# Mutating an antibody Fv against an archaeal histone

Target, a histone from Archaea: MVELPIAAVDRIIRKAGGQRVSENAAEELAEILEEKGLEIASEAAELSEHAGRKTVRDEDIRLADRRK

Starting Fv, with heavy (HC) and light (LC) chains each numbered sequentially: VH: QVQLQQSGAELMKPGASVKISCKATGYTFTRRDMAWVKQRPGHGLEWIGEIDPSDGYTNYNEKFKGKATFTADTSSNTAYMQLSSLTSEDSAVYYCARLSPSRRYFAYWGQGTTLTVSS VL: DIQMTQTTSSLSASLGDRVTISCRASQDISKYLNWYQQKPDGTVKLLIYYARILASGVPSRFSGSGSGTDYSLTISNLEQEDIATYFCQQRSGYTVTFGGGTKLEIK

The two are predicted to dock like this:
């Protein structure tokens, strides 16, 4: 089961030009996005810890994403 | 719930071939690759390769090319590994394991199939 | 191929202990390092992927750390059910390789 709302992922596919979106397509993209998102968030969490912080900030996400 | 059910133990003679099955339930079979892993006592775990059930594309560890052949039957949601020209070196437990979307880790494992090759 | 080394092949610990299992790669694997638990009956499950992300349903007493070539699995507050062999595995590229395993026993 995915954490991302399927409807939100469906809207992403439609924005990219998908005229019709199967529920299975949105579920598949949601799973891919969650896995990638967890990798970025894990990197960002380490960056915040290294900086002596308990809060992950947008700069940690941006740096984590840049390195990927 | 994802479940991978493998066929039962096999006792084989040198030179024969064997086909091990892995029936998948709890997910859409064609959406994820199925991998195969060998475990011999004292030799740890060895990745044999994987198959994409959607189109039959295979990726083999070079060590097992010519030894292992993967197929998948989408009508029965079953992956197969055939091992040819069996020797005592093929005696092992064989696992099927479902790869993650990124194909970087084995998210679910079958119960294992013991193969014994003896004269 | 990238060799994965678990230098400790077996270890013994007491209930409630904190244990750490090490895994070293022959080259940088960019945190594409996963941990598996194999119970004595042969059942295998994923514990940790991407060095530190806990798989679903895995107790929080399991944790992973590391980067580059050096990685570890830590089990805090050791329980009887943790008797198992623990394997690391990498896939930073095309091929998959496993560590040799660390067998954990409770004294």
């Amino acid at each position: 089961m995915v954490e991302l709302p399927i409807a939100a992922v469906d809207r992403i596919i439609r924005k990219a030009g998908g005229q019709r979106v199967s529920e299975n397509a949105a579920e598949e993209l949601a799973e891919i996005l969650e896995e990638k998102g967890l990798e970025i968030a894990s990197e960002a969490a380490e960056l915040s810890e290294h900086a002596g912080r308990k809060t992950v900030r947008d700069e940690d996400i941006r740096l984590a994403d840049r390195r990927k | 719930q994802v479940q991978l059910q493998q066929s039962g133990a096999e006792l084989m003679k040198p030179g024969a071939s064997v086909k091990i099955s892995c029936k998948a339930t709890g997910y859409t079979f064609t959406r994820r690759d199925m991998a195969w892993v060998k475990q011999r006592p004292g030799h740890g775990l060895e990745w044999i390769g994987e198959i994409d059930p959607s189109d039959g594309y295979t990726n083999y560890n070079e060590k097992f090319k010519g030894k292992a052949t993967f197929t998948a039957d989408t009508s029965s949601n079953t992956a197969y590994m055939q091992l040819s020209s069996l020797t005592s070196e093929d005696s092992a437990v064989y696992y099927c394991a479902r790869l993650s979307p990124s194909r970087r880790y084995f998210a679910y494992w079958g119960q294992g199939t013991t193969l014994t090759v003896s004269s | 191929d990238i060799q994965m080394t678990q230098t400790t092949s077996s270890l013994s610990a007491s209930l409630g202990d904190r244990v750490t299992i090490s895994c070293r790669a022959s080259q940088d694997i960019s945190k594409y390092l996963n941990w598996y638990q194999q119970k004595p009956d042969g059942t295998v499950k994923l514990l940790i992927y991407y060095a530190r992300i806990l798989a679903s349903g895995v107790p929080s007493r399991f944790s992973g750390s590391g980067s580059g070539t050096d990685y570890s699995l830590t089990i805090s507050n050791l329980e009887q059910e943790d008797i198992a062999t623990y394997f690391c595995q990498q896939r930073s590229g095309y091929t998959v390789t496993f560590g040799g395993g660390t067998k954990l026993e409770i004294k």

Every structure here is a prediction, and every binding outcome is computed from those structures rather than measured.

## HC p.Ser100His/HC p.Ser102Ala/LC p.Ile53His

The starting Fv is our baseline. In CDR-H3, HC Ser100 and Ser102 hydrogen-bond to target Glu35, while LC Ile53 in CDR-L2 rests against target Leu38 and Ser42. With histidine, alanine and histidine in their respective places, predicted affinity falls sharply.

The mutant has no reliable bound model, and the loss cannot be assigned to any one mutation. The baseline stands.

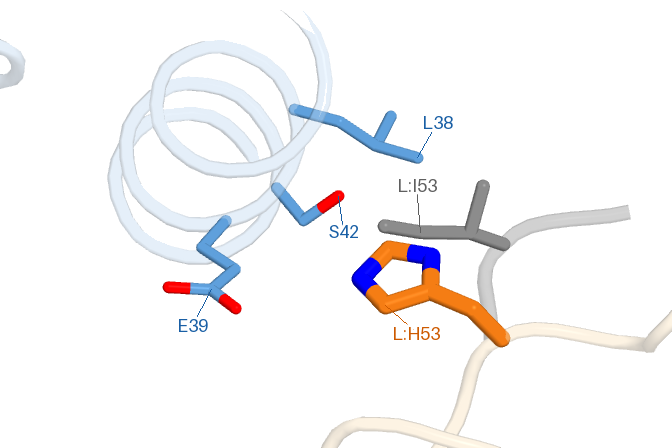
LC p.Ile53His, with the old side chain in gray, the new one in orange, and target Leu38, Glu39 and Ser42 in blue. Dashes in these pictures mark polar contacts in a single prediction; a bond that most other predictions lack is treated as absent in the text.

## LC p.Arg52Lys

LC Arg52 in CDR-L2 hydrogen-bonds to the backbone of target Ser42, lies against target Glu46 and forms a salt bridge with target Glu49. Given lysine here, predicted binding drops, and arginine stays.

The lysine's placement is uncertain. Since both residues are positive, the difference probably lies in arginine's longer reach and its flat guanidinium group, which can engage several partners at once.

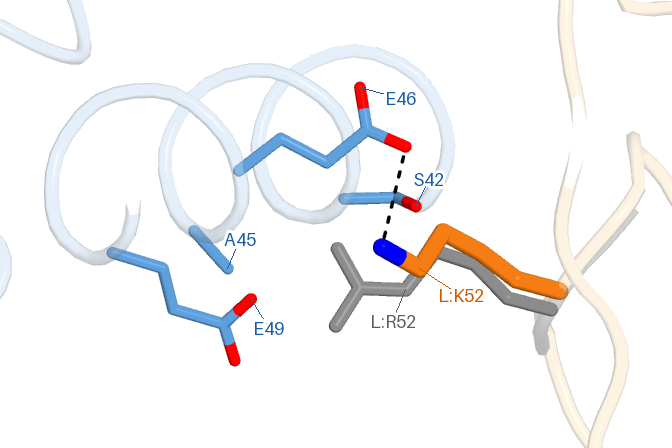
LC p.Arg52Lys beside target Ser42, Ala45, Glu46 and Glu49.

## LC p.Tyr94Asn

LC Tyr94 sits in CDR-L3 and has no consistent contact with the target. With asparagine there, the prediction is that the Fv may well bind more tightly, and this mutant becomes the baseline.

The asparagine makes no lasting contact either, so the contacts do not explain the gain.

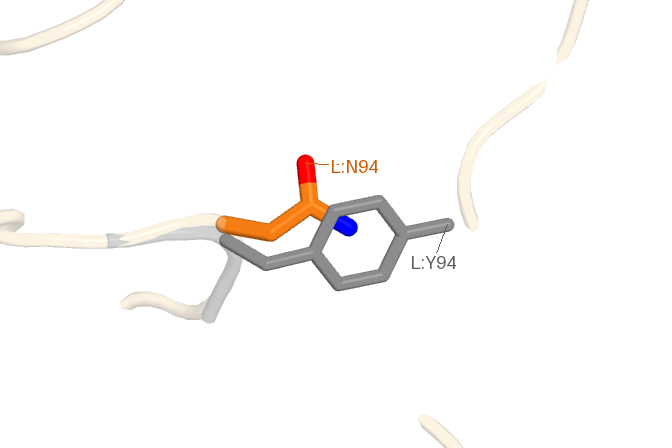
LC p.Tyr94Asn, with no target residue near enough to be drawn.

## HC p.Arg32Tyr

HC Arg32 in CDR-H1 forms salt bridges with target Glu28 and Glu31. Predicted affinity after the change to tyrosine is greatly reduced, and the mutation is discarded.

No dependable bound arrangement emerges. A neutral phenol cannot form salt bridges, so the likely cost is the loss of a countercharge for two glutamates one helical turn apart.

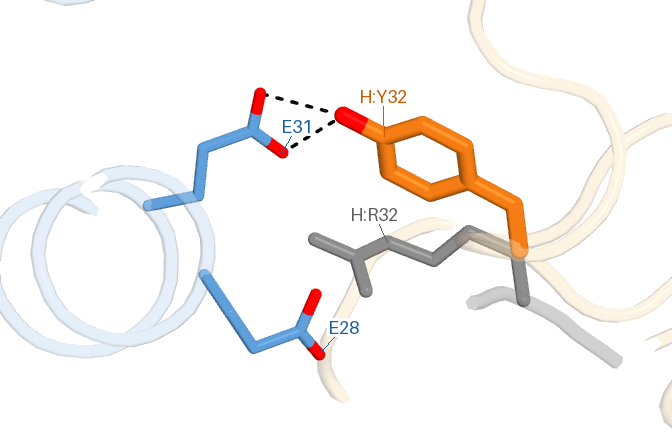
HC p.Arg32Tyr with target Glu28 and Glu31.

## HC p.Pro101Tyr/HC p.Ser102Thr/LC p.Ile53Tyr

In CDR-H3, HC Pro101 grazes target Glu31, Ile32 and Glu35, and HC Ser102 bonds to that last glutamate through both backbone and side chain. LC Ile53 leans on target Leu38 and Ser42. The computed outcome of substituting tyrosine, threonine and tyrosine is a large loss of binding, so the baseline holds.

The new contacts cannot be resolved. Two added rings may crowd the interface, although the three effects cannot be separated.

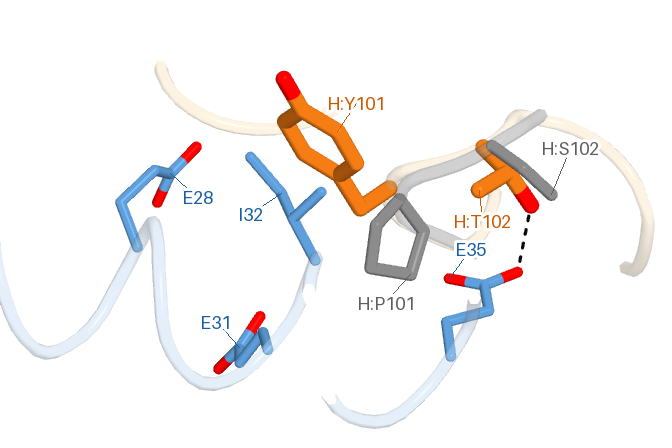
HC p.Pro101Tyr/HC p.Ser102Thr near target Glu28, Glu31, Ile32 and Glu35.

## LC p.Tyr32Glu

In the current baseline, LC Tyr32 of CDR-L1 hydrogen-bonds to target Lys68. The modelled interface after mutation to glutamate is plausibly much less stable, and tyrosine is retained.

Glutamate could in principle pair with that lysine, but no trustworthy complex is predicted. The surrounding target surface is rich in glutamates, including Glu39, and probably repels another negative charge.

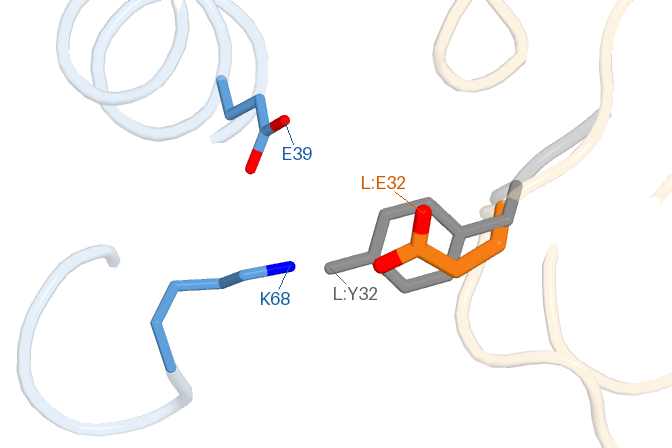
LC p.Tyr32Glu with target Glu39 and Lys68.

## HC p.Arg31Asn

HC Arg31 in CDR-H1 forms salt bridges with target Glu27, Glu28 and Glu31, and also lies against the first two. With asparagine, computed affinity falls, leaving the baseline unchanged.

HC Asn31 touches and hydrogen-bonds to target Glu28, and HC Pro101 settles against target Glu35. A short, neutral amide apparently cannot replace a long cation that serves a whole acidic cluster.

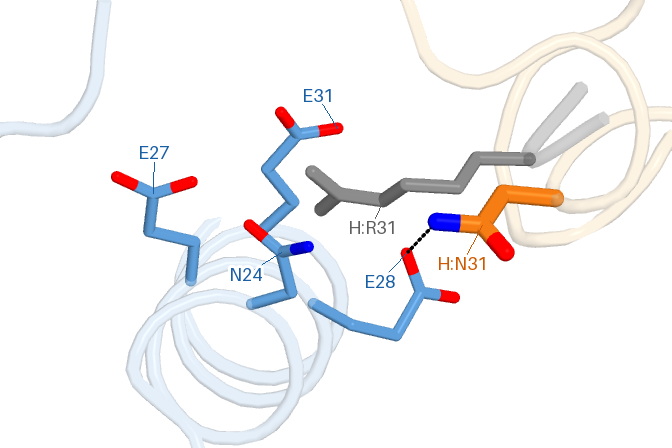
HC p.Arg31Asn near target Asn24, Glu27, Glu28 and Glu31.

## LC p.Arg52Lys alongside LC Asn94

This mutation returns on the baseline carrying LC Asn94, where LC Arg52 still engages target Ser42, Glu46 and Glu49. Given lysine, predicted binding drops again, and arginine is kept.

This time the lysine can be placed. It only brushes target Ser42 and Glu46, making neither the backbone hydrogen bond nor the salt bridge. That supports the idea that this position needs arginine's geometry as well as its charge.

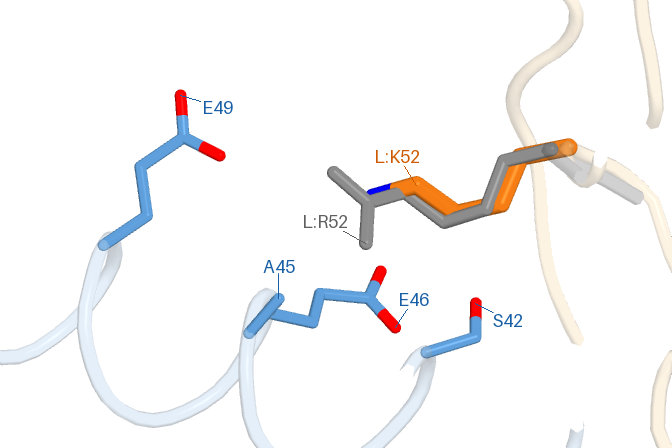
LC p.Arg52Lys with target Ser42, Ala45, Glu46 and Glu49.

## LC p.Ile53Phe

LC Ile53, which sits against target Leu38 and Ser42, now changes on its own. With phenylalanine, the modelled Fv may well bind far less tightly, so isoleucine remains.

The prediction gives no firm binding mode. Both residues are hydrophobic, which suggests that the rigid ring is the wrong shape for this spot. The earlier combinations containing histidine or tyrosine here fit that reading.

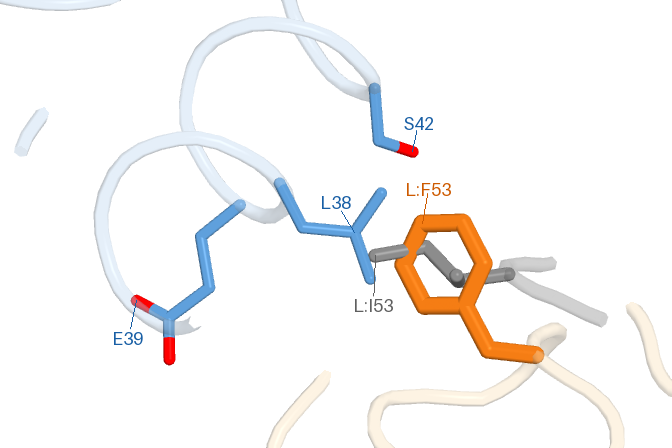
LC p.Ile53Phe beside target Leu38, Glu39 and Ser42.

## LC p.Tyr50Gly

LC Tyr50 in CDR-L2 lies across target Glu39 and Glu43 and hydrogen-bonds to the latter. Expected affinity after the change to glycine is severely reduced, and the baseline stays.

The complex cannot be modelled with confidence. Removing the side chain presumably takes away both the packing surface and the hydrogen bond, and glycine may also loosen the loop.

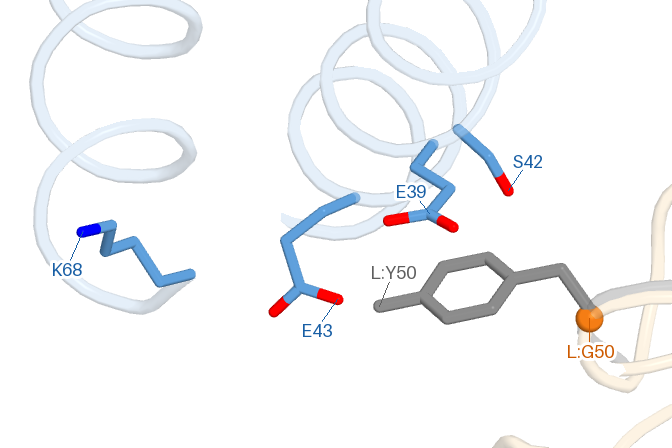
LC p.Tyr50Gly near target Glu39, Ser42, Glu43 and Lys68.

## LC p.Tyr49Phe

LC Tyr49, a framework residue next to CDR-L2, makes only glancing contact with target Leu38. The predicted outcome of removing its hydroxyl is a gain in binding, and LC Phe49 joins the baseline.

The ring's contact with that leucine remains marginal, while HC Pro101 now rests on target Glu35. A less polar ring may suit the leucine better, but the local contacts offer little explanation.

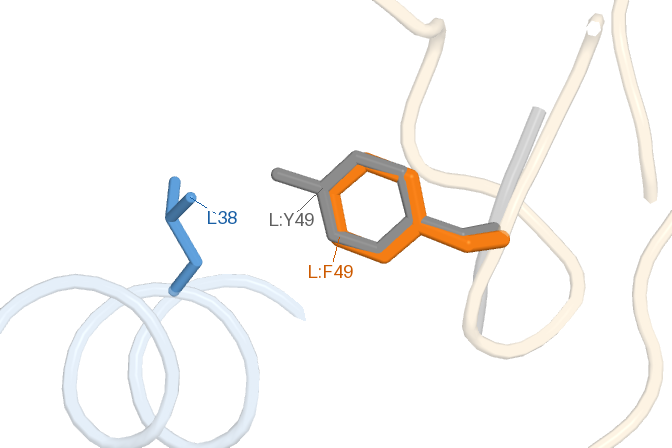
LC p.Tyr49Phe with target Leu38.

## LC p.Tyr50Ile

In the updated baseline, LC Tyr50 still covers target Glu39 and Glu43 and hydrogen-bonds to the second. The computed interface after mutation to isoleucine is plausibly less stable, so tyrosine stays.

LC Ile50 holds on to target Glu39, which LC Tyr32 now also presses against, but loses target Glu43. Isoleucine seems to supply part of the ring's packing, which would explain why it costs less than glycine did.

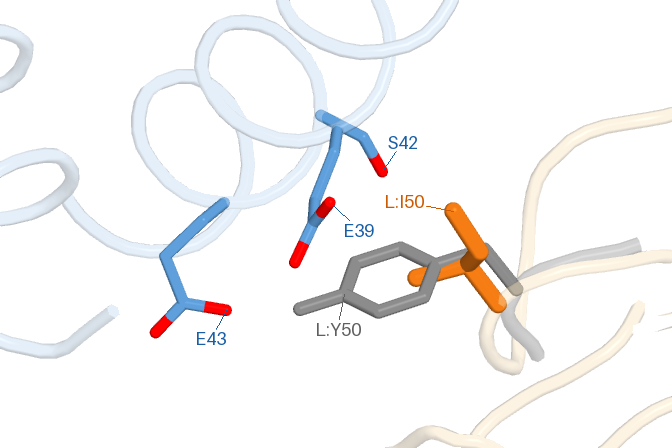
LC p.Tyr50Ile beside target Glu39, Ser42 and Glu43.

## HC p.Arg32Lys/HC p.Pro101Asn/LC p.Lys31Tyr

HC Arg32 pairs with target Glu28 and Glu31, and HC Pro101 contacts target Glu35. LC Lys31 in CDR-L1 lies along target Glu43 and forms salt bridges with it and target Glu46. With lysine, asparagine and tyrosine at these respective positions, predicted affinity falls steeply, and none is carried forward.

No reliable complex is available to inspect. Losing the LC charge and shortening the HC cation could each weaken electrostatic pairing, but no mutation in this set is tested alone.

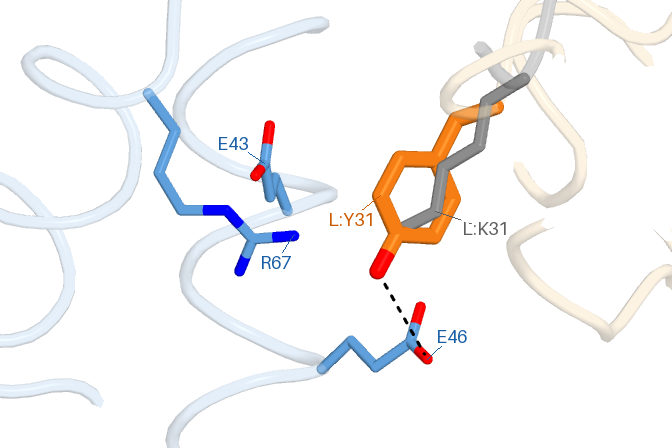
LC p.Lys31Tyr near target Glu43, Glu46 and Arg67.

## LC p.Tyr32Glu alongside LC Phe49

In this baseline, LC Tyr32 merely skims target Glu39. Given glutamate in its place, computed binding drops a long way, and the mutant is set aside.

LC Glu32 finds no stable partner, although HC Arg104 gains a salt bridge with target Glu39. Because the tyrosine had so little contact to lose, charge repulsion is again a likely cause. Even a lightly engaged position can be sensitive to charge.

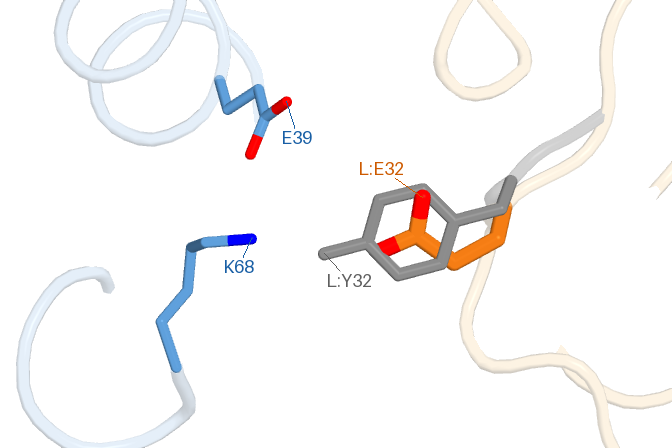
LC p.Tyr32Glu beside target Glu39 and Lys68.

## HC p.Pro101Lys

HC Pro101 in CDR-H3 rests against target Glu35. With lysine adding a positive charge here, the Fv may well bind less tightly according to the prediction, and proline is kept.

HC Lys101 forms a salt bridge with target Glu28 and lies against target Glu31 and Ile32. HC Ser102 and LC Tyr32 also gain packing, but HC Arg32 loses its own bridge to target Glu28. The lysine may therefore just displace an existing partner, while the loop gives up proline's rigidity.

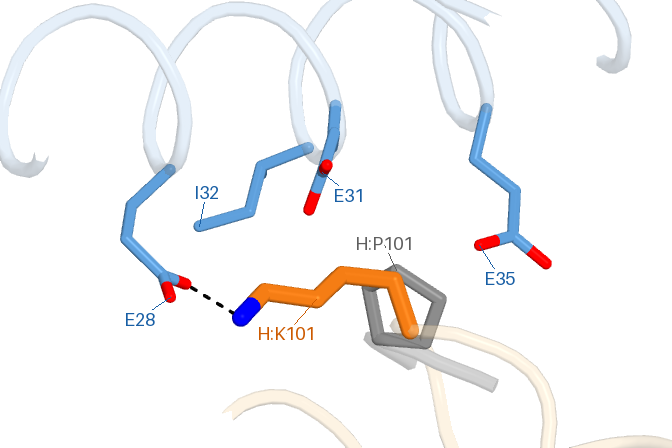
HC p.Pro101Lys with target Glu28, Glu31, Ile32 and Glu35.

## HC p.Asp55Asn/HC p.Ser102Val/HC p.Tyr105Phe

HC Asp55 in CDR-H2 has no persistent target contact. In CDR-H3, HC Ser102 hydrogen-bonds to target Glu35 through backbone and side chain, while HC Tyr105 scarcely reaches that glutamate. Predicted affinity after the changes to asparagine, valine and phenylalanine is improved, making this mutant the baseline.

HC Val102 keeps the backbone hydrogen bond and nestles against target Ile32, Glu35 and Lys36. HC Phe105 rests on target Glu35, HC Pro101 shifts from there to target Glu31 and Ile32, and LC Tyr32 packs against target Glu39. Broader nonpolar contact may outweigh the lost serine bond, and removing a negative charge may suit this acidic surface, but no single mutation can take the credit.

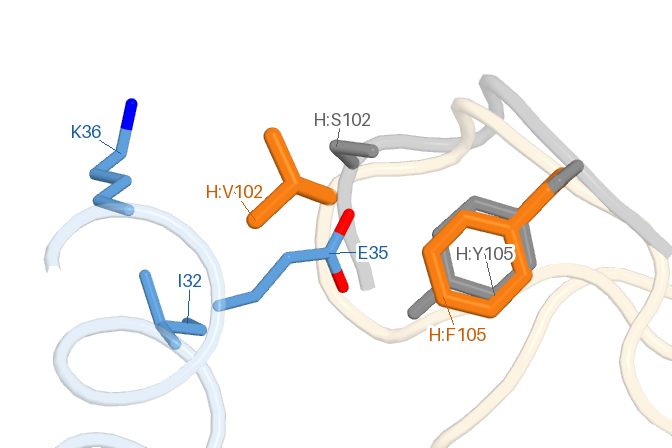
HC p.Ser102Val/HC p.Tyr105Phe beside target Ile32, Glu35 and Lys36.

## The mutations carried forward

The best design overall combines HC p.Asp55Asn/HC p.Ser102Val/HC p.Tyr105Phe with LC p.Tyr49Phe/LC p.Tyr94Asn. Its interface is modelled with confidence, and its predicted binding is far better than that of the starting Fv.

Final sequence: VH: QVQLQQSGAELMKPGASVKISCKATGYTFTRRDMAWVKQRPGHGLEWIGEIDPSNGYTNYNEKFKGKATFTADTSSNTAYMQLSSLTSEDSAVYYCARLSPVRRFFAYWGQGTTLTVSS VL: DIQMTQTTSSLSASLGDRVTISCRASQDISKYLNWYQQKPDGTVKLLIFYARILASGVPSRFSGSGSGTDYSLTISNLEQEDIATYFCQQRSGNTVTFGGGTKLEIK

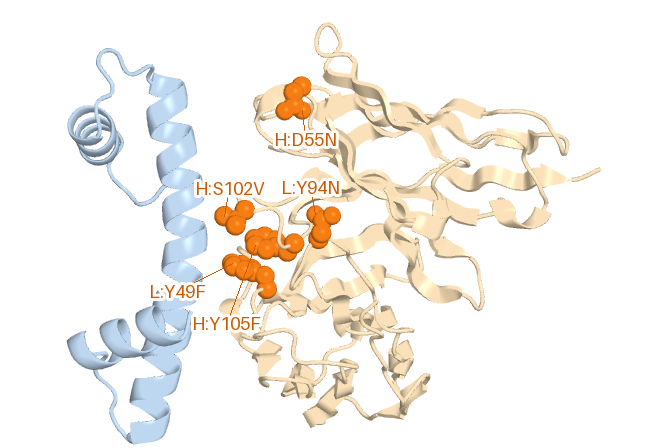
The whole final complex, with the target in pale blue, the binder in pale orange, and side chains that differ from the start as orange spheres.

## What this histone wants from a binder

The predictions favor positive charges at both ends of the target's acidic helical face. HC Arg31 and Arg32 meet the cluster of target Glu27, Glu28 and Glu31, while LC Lys31 and Arg52 cover target Glu43, Glu46 and Glu49. At LC position 52, arginine is preferred to lysine.

In between, they favor close packing with a few hydrogen bonds. HC Ser100 bonds to target Glu35, and nonpolar HC Pro101, Val102 and Phe105 gather on and around it. LC Tyr32 and Tyr50 supply rings with hydrogen-bonding hydroxyls near target Glu39, while hydrophobic LC Phe49 and Ile53 meet target Leu38.

The predictions argue against neutralizing the CDR-H1 arginines, placing an acid at LC position 32, shrinking LC Tyr50, putting a ring at LC position 53, or adding a cation that competes for an already paired glutamate.